# A helical minibinder against the chaperone FliS

The target is FliS, a flagellar secretion chaperone from Shewanella, and the starting design is a 65-residue minibinder.

Target sequence: MLNEHDPFNAYKQTSINARAAAANPHEMVRMLLDGLLEEIQRAAGFMQRKSFEEKGQSINKCLNIVHGLDSMLDLENGSEVATKLNQLYDYCSRQLVIASVENSTTALIPITKVITDVRAGWANLN

Starting design: SIKKIKKQIKKLKKEKKKLQEKYNKLKEDGDGDKDEMIEVFEEIIDVALEIAMNEDALEILEAAQ

The predicted pose of the binder on its target:
Amino acid sequence: MLNEHDPFNAYKQTSINARAAAANPHEMVRMLLDGLLEEIQRAAGFMQRKSFEEKGQSINKCLNIVHGLDSMLDLENGSEVATKLNQLYDYCSRQLVIASVENSTTALIPITKVITDVRAGWANLN
Amino acid sequence: SIKKIKKQIKKLKKEKKKLQEKYNKLKEDGDGDKDEMIEVFEEIIDVALEIAMNEDALEILEAAQ
Repeated sequence: MLNEHDPFNAYKQTSINARAAAANPHEMVRMLLDGLLEEIQRAAGFMQRKSFEEKGQSINKCLNIVHGLDSMLDLENGSEVATKLNQLYDYCSRQLVIASVENSTTALIPITKVITDVRAGWANLN
Repeated sequence: SIKKIKKQIKKLKKEKKKLQEKYNKLKEDGDGDKDEMIEVFEEIIDVALEIAMNEDALEILEAAQ
């Protein structure tokens, strides 16, 4: 049995594995945050072009990345930062679905802002 | 109300900026108190999420005008 993150692993093996081959856990999280921001931009582009099949695929990739980030959290040790990130990732998942259903690039903006803040803070913790 | 939400967003953005400045200063002082950096990061996450939720609510209310 693979680790607890089956959708995460399948996702990684198709495109991220080469970038992550030498990554430590801190760098893996940073790469996933970067990948999420890039994929949100792709989804916004597909929404603008009304390329709805590609938009759906792009949003699914965003959701898989968020679920992967969420699954890496250590909630059992009672860390408050993990609890706060869990709440933030839950917000992102819900709002990604709303943005997709409404085909709204405007709804992606608050998601991008919170993930940018997490990425900036995460980078400085090591 | 729309006015109240806009005022709250402005207040939260000022608070977030102060937290980010504090975070950067803690980083500049070397790898000092990591526990304090983590606490400031937790506060940044909370404020960032509160801003996003208020921006979502503002968008809904403005669309209903």

The binder meets FliS with two helices. Helix 2 supplies most of the contacts: F41 lies against the target's V81, V118, G121, W122 and L125, while I45 and L49 cover the stretch from K84 to Y91. Binder D46 and E55 form salt bridges with target K84 and K113, and D56 hydrogen-bonds to Y91. From helix 1, K16 pairs with the target's D117, and Y23 and K27 reach N124. In the text, residues numbered 79 or higher belong to the target, and lower numbers to the binder.

All structures and changes in binding described here are computational predictions, not experimental observations. Each design is built from, and compared with, the best one so far, called the baseline.

## The middle of helix 2 and the patch around target N124

The replacement I45E is predicted to be strongly deleterious. Isoleucine rests against the target's K84, L85 and L88, and with glutamate the model cannot place the binder reliably. A likely reason is that a carboxylate pushed against two leucines gives up its water without adequate compensation, even with a lysine nearby. I45 stays.

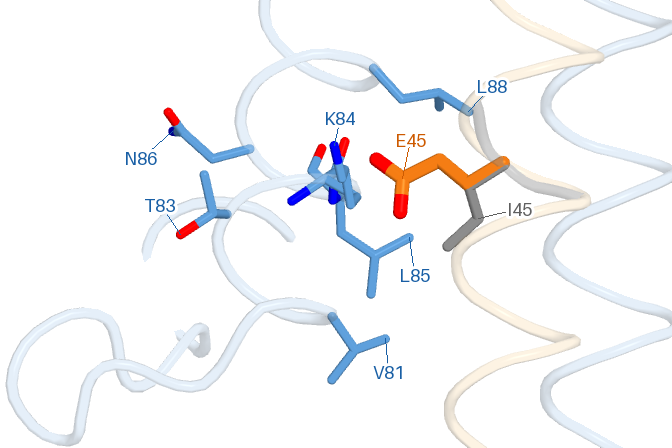
I45E, overlaid on the earlier pose near target K84, L85 and L88, with the old side chain gray, the new one orange and target residues blue. Here and below, any dashes link polar atoms that lie close in one sampled model; the description keeps to bonds found in a majority of the models.

With Y23S, predicted affinity rises. The tyrosine lies against the target's G121 and N124 and hydrogen-bonds to the G121 backbone, whereas serine hydrogen-bonds to N124. Binder N24 also gains a hydrogen bond to N124, and E42 comes to rest on K84. Removing the bulky ring may let the helices settle more comfortably against the target. This design becomes the baseline.

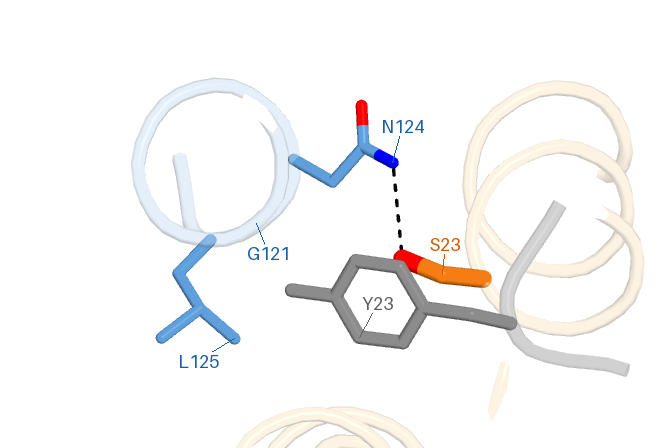
Y23S beside target G121, N124 and L125.

M37L+E42D lowers predicted affinity. Methionine lies across the target's N124 and L125, which the shorter, branched leucine only grazes. Aspartate keeps the hydrogen bond to the V81 backbone and adds a salt bridge with K84, but sits near the like charge of E80. Either replacement could be responsible, and neither is kept.

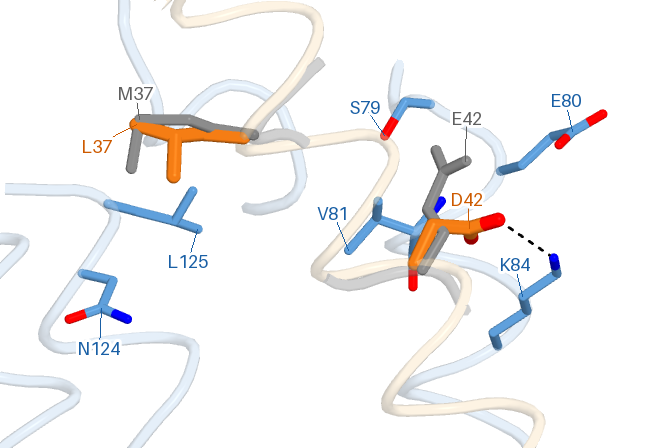
M37L and E42D with target E80, V81, K84, N124 and L125.

For E42F+L49R, predicted affinity falls sharply. The model finds no dependable arrangement, so the new contacts are unknown. Phenylalanine replaces a glutamate that hydrogen-bonds to the target's V81 backbone, and arginine brings charge to a position that rests on Q87, L88 and Y91. Both are plausible liabilities, and the baseline stands.

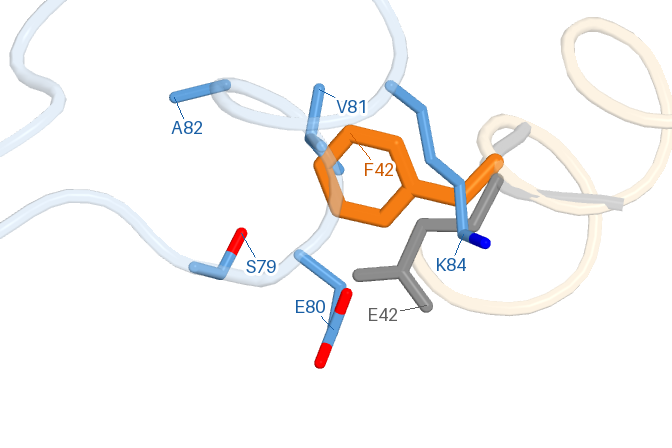
E42F, overlaid on the earlier pose, near target E80, V81 and K84.

## The sites around target Y91 and G121

D56T is predicted to be deleterious. Aspartate both hydrogen-bonds to the target's Y91 and lies against it, while threonine retains only the hydrogen bond. The fit against the tyrosine therefore seems to matter as well as the polar link. D56 is retained.

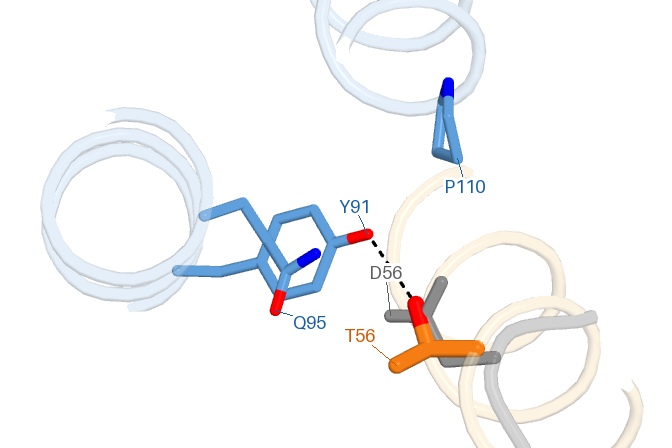
D56T near target Y91, Q95 and P110.

Predicted affinity also falls with K27A+D56T. Alanine still touches the target's N124, as the lysine does, and threonine again keeps only its hydrogen bond to Y91. Since D56T is unfavorable alone, it may account for the result. K27A evidently does not rescue it, and the pair is dropped.

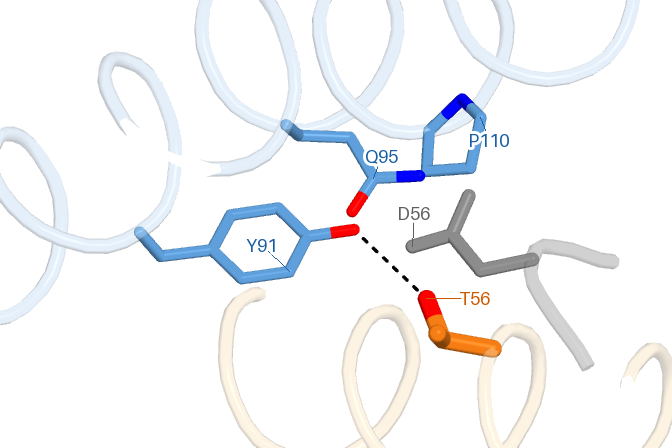
D56T, from the K27A+D56T design, with target Y91, Q95 and P110.

The combination F41Y+D56P is deleterious in the prediction. Tyrosine preserves the phenylalanine's contacts and adds a hydrogen bond to the target's V118 backbone. Proline loses the hold on Y91 and merely brushes P110, although the backbone of binder A52 now hydrogen-bonds to Y91. Proline also tends to disrupt helices, making it a reasonable suspect, but the effect of F41Y alone is unknown. Neither is carried forward.

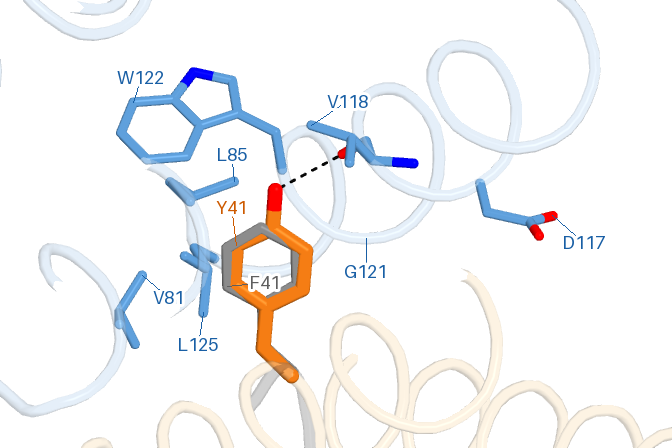
F41Y among target V81, L85, V118, G121, W122 and L125.

N24L+F41V brings a large fall in predicted affinity. Leucine cannot reproduce the asparagine's hydrogen bond to the target's N124 and makes no lasting contact. Valine still reaches G121 and L125, but not V81, V118 or W122. It probably leaves much of this hydrophobic site unfilled, though the two losses cannot be separated here. The baseline is unchanged.

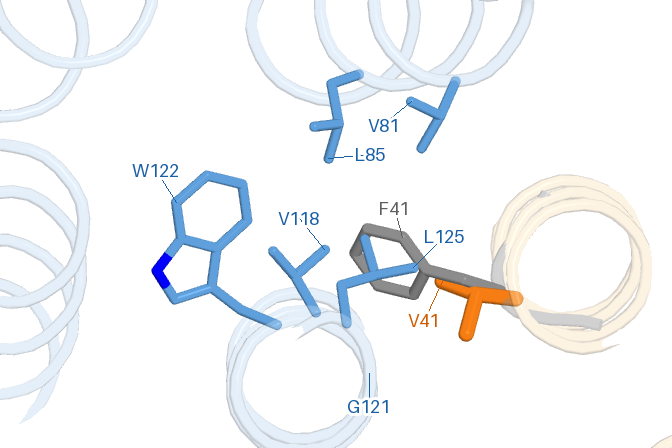
F41V with target V81, V118, G121, W122 and L125.

## The face toward target L88 and D117

S23H+A48Y is predicted to be strongly deleterious. The model cannot settle on a placement for this design. In the baseline, serine hydrogen-bonds to the target's N124 and alanine sits against D117. Both replacements put a ring where a small side chain fits, so crowding at either site is a possible explanation. S23 and A48 remain.

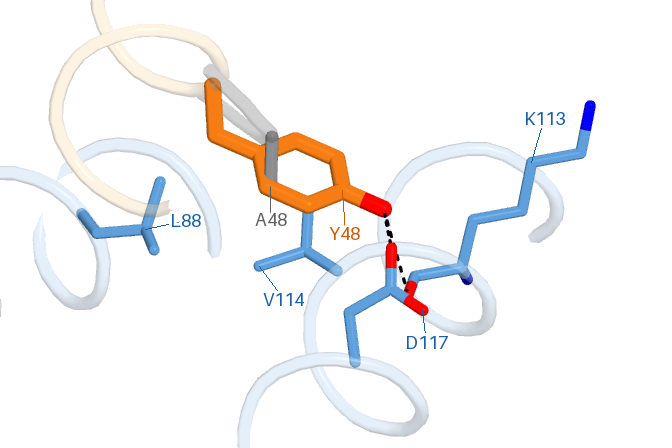
A48Y near target L88, K113, V114 and D117.

L49M is predicted to be neutral. Methionine keeps the leucine's contacts with the target's L88 and Y91 but not with Q87, and binder I45 loses touch with L88. A flexible hydrophobic side chain of similar size appears to be an adequate substitute. With no advantage to the change, the baseline keeps leucine.

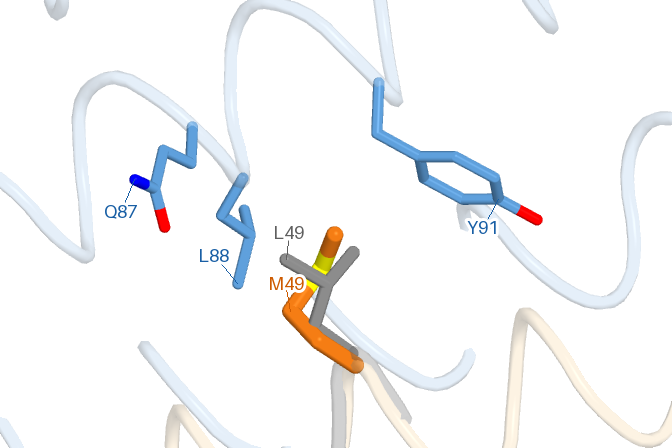
L49M beside target Q87, L88 and Y91.

With F41L+L49V, predicted affinity drops steeply. Leucine at 41 retains the target's V81 and G121 but loses V118, W122 and L125. Valine at 49 reaches only L88, giving up Q87 and Y91. Binder I38 gains contact with V81, which is not enough. Both side chains remain hydrophobic, suggesting that size and shape matter too. The pair is discarded.

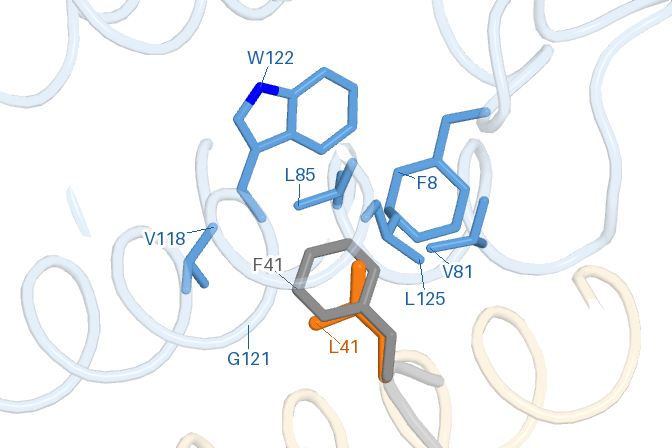
F41L with target V81, L85, V118, G121, W122 and L125.

The model predicts D46Y+D56I to be highly deleterious. It offers no trustworthy structure of the complex. The replacements remove the aspartate that forms a salt bridge with the target's K84 and the one that hydrogen-bonds to Y91. Neither new side chain can take over its predecessor's role, which may explain the result without showing which loss matters more. Both aspartates stay.

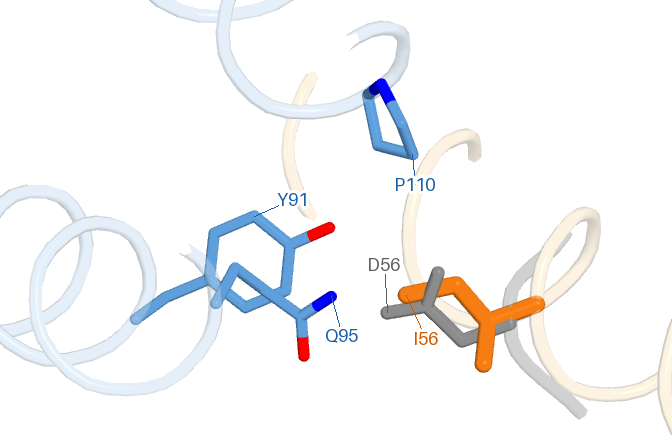
D56I near target Y91, Q95 and P110.

Predicted affinity falls with K16H. Lysine lies along the target's D117 and forms a salt bridge with it, while the shorter, mostly uncharged histidine offers only a hydrogen bond. Elsewhere, binder K27 gains a hydrogen bond to N124 and I44 meets D117, but the N24 hydrogen bond and the E55 salt bridge to K113 disappear. A long, positive side chain seems better suited to D117, and K16 is kept.

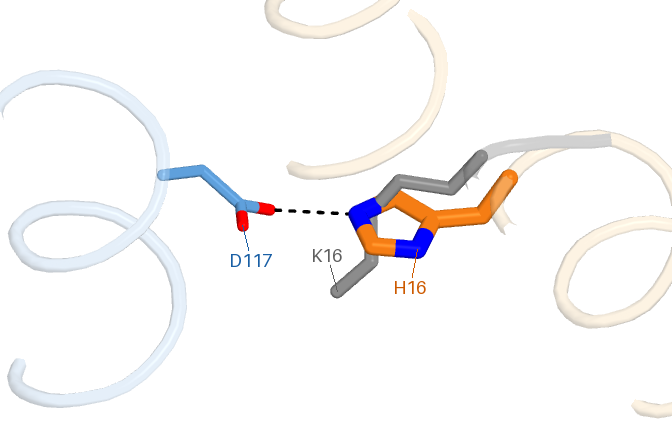
K16H beside target D117.

## The loop and the flanks of helix 2

D33S leaves predicted affinity essentially unchanged. Position 33 lies in the loop between the binder's helices, and neither aspartate nor serine makes persistent contact with the target. That probably explains why removing the charge matters so little. The baseline retains D33.

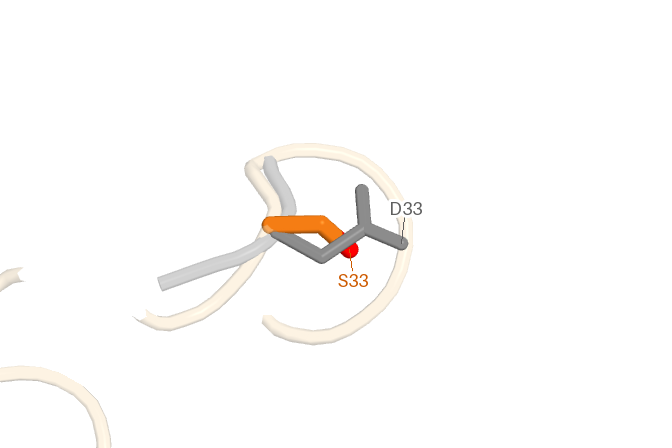
D33S, with no target residue close enough to be drawn.

I38H+E59Q is predicted to be beneficial. Isoleucine only skims the target's S79, V81 and L125, whereas histidine rests on V81. Glutamate scarcely reaches T106, but glutamine lies against it and hydrogen-bonds to its backbone. Its amide can donate a hydrogen bond, which a carboxylate cannot. Binder E55 also gains contact with P110. Both ends of the contact surface appear better seated, though neither replacement can be credited separately. This design becomes the baseline.

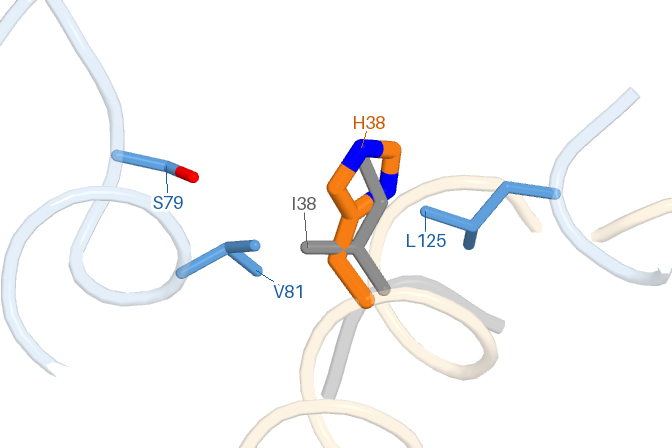
I38H near target S79, V81 and L125.

For D56E+Q59F, the prediction is a large fall in affinity. In this baseline, D56 hydrogen-bonds to the target's Y91 and Q95, and the longer glutamate makes only glancing contact with them despite having the same charge. Phenylalanine loses the glutamine's hold on T106, and E55 leaves P110. This region seems to require precisely placed polar groups. Neither replacement is adopted.

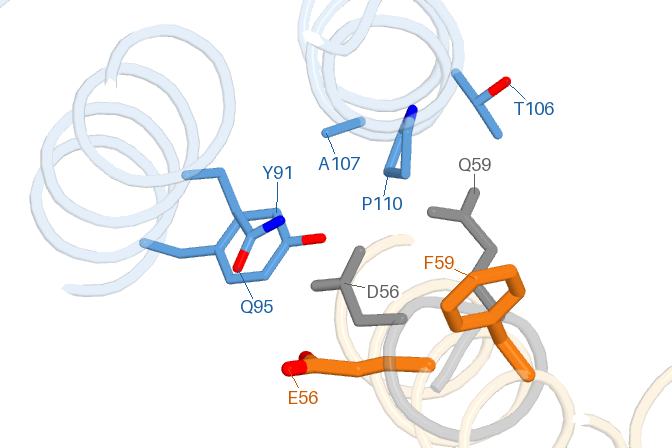
D56E and Q59F with target Y91, Q95, T106 and P110.

N24A+E42A is neutral in the prediction. A24 loses the hydrogen bond to the target's N124. A42 still touches E80 and V81, but loses K84 and the hydrogen bond to the V81 backbone. Binder H38 gains contact with L125, while F41 loses contact with L85. Unless opposing effects cancel, these hydrogen bonds contribute little, which points toward the partner replacements in the earlier designs that removed them. The baseline stays as it is.

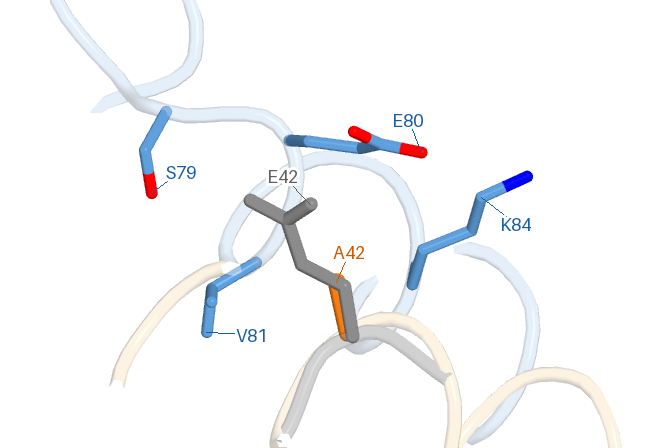
E42A near target S79, E80, V81 and K84.

M37Q is predicted to be deleterious. Glutamine is similar in length to methionine, yet it loses the target's N124 and hardly reaches L125, while binder H38 shifts from V81 to L125. A polar amide probably suits the leucine surface less well than methionine's nonpolar tip. M37 is retained.

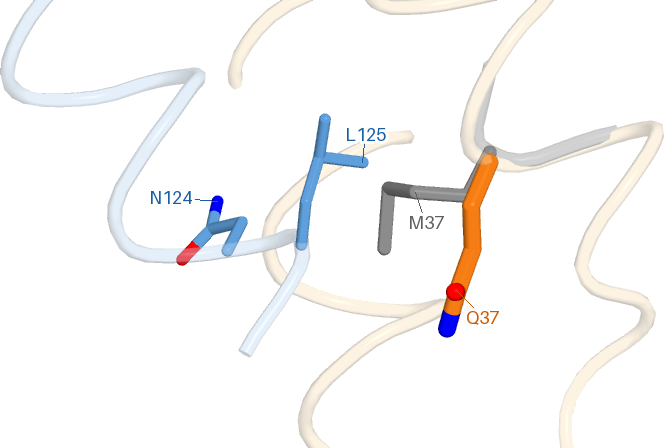
M37Q beside target N124 and L125.

## The resulting design

The best design overall carries Y23S+I38H+E59Q. It is predicted to bind more strongly than the starting design, and its interface is modelled with confidence.

Final sequence: SIKKIKKQIKKLKKEKKKLQEKSNKLKEDGDGDKDEMHEVFEEIIDVALEIAMNEDALQILEAAQ

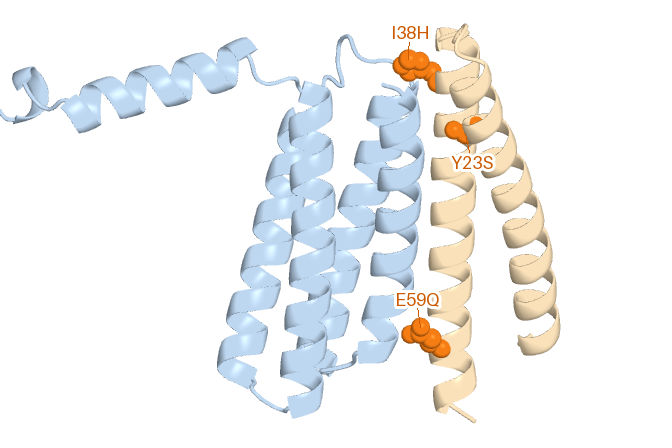
The whole final complex, with the target pale blue, the binder pale orange and side chains that differ from the start as orange spheres.

## What FliS wants from a binder

The predictions favor a hydrophobic core along binder helix 2. This means an aliphatic residue such as I45 against target L85 and L88, leucine or methionine at 49 against L88 and Y91, and methionine at 37 against N124 and L125. A large aromatic at 41 best covers the site formed by V81, V118, G121 and W122, although that position is only ever changed alongside another.

Around the core, they favor polar residues of the right reach: lysine at 16 for target D117, serine at 23 for N124, and aspartate at 56 for Y91 and Q95. Histidine at 38 and glutamine at 59 are favored as a pair, contacting V81 and T106. The best design also keeps the salt bridges from D46 to K84 and from E55 to K113. Position 33 tolerates serine, and 24 and 42 together tolerate alanine.

The predictions argue against charge at 45, a polar replacement at 37, and threonine at 56. With less certainty, because the evidence comes from paired replacements, they also discourage smaller side chains at 41 and 49, arginine at 49, a bulky ring at 48, and hydrophobic replacements for the polar contacts at 46, 56 and 59.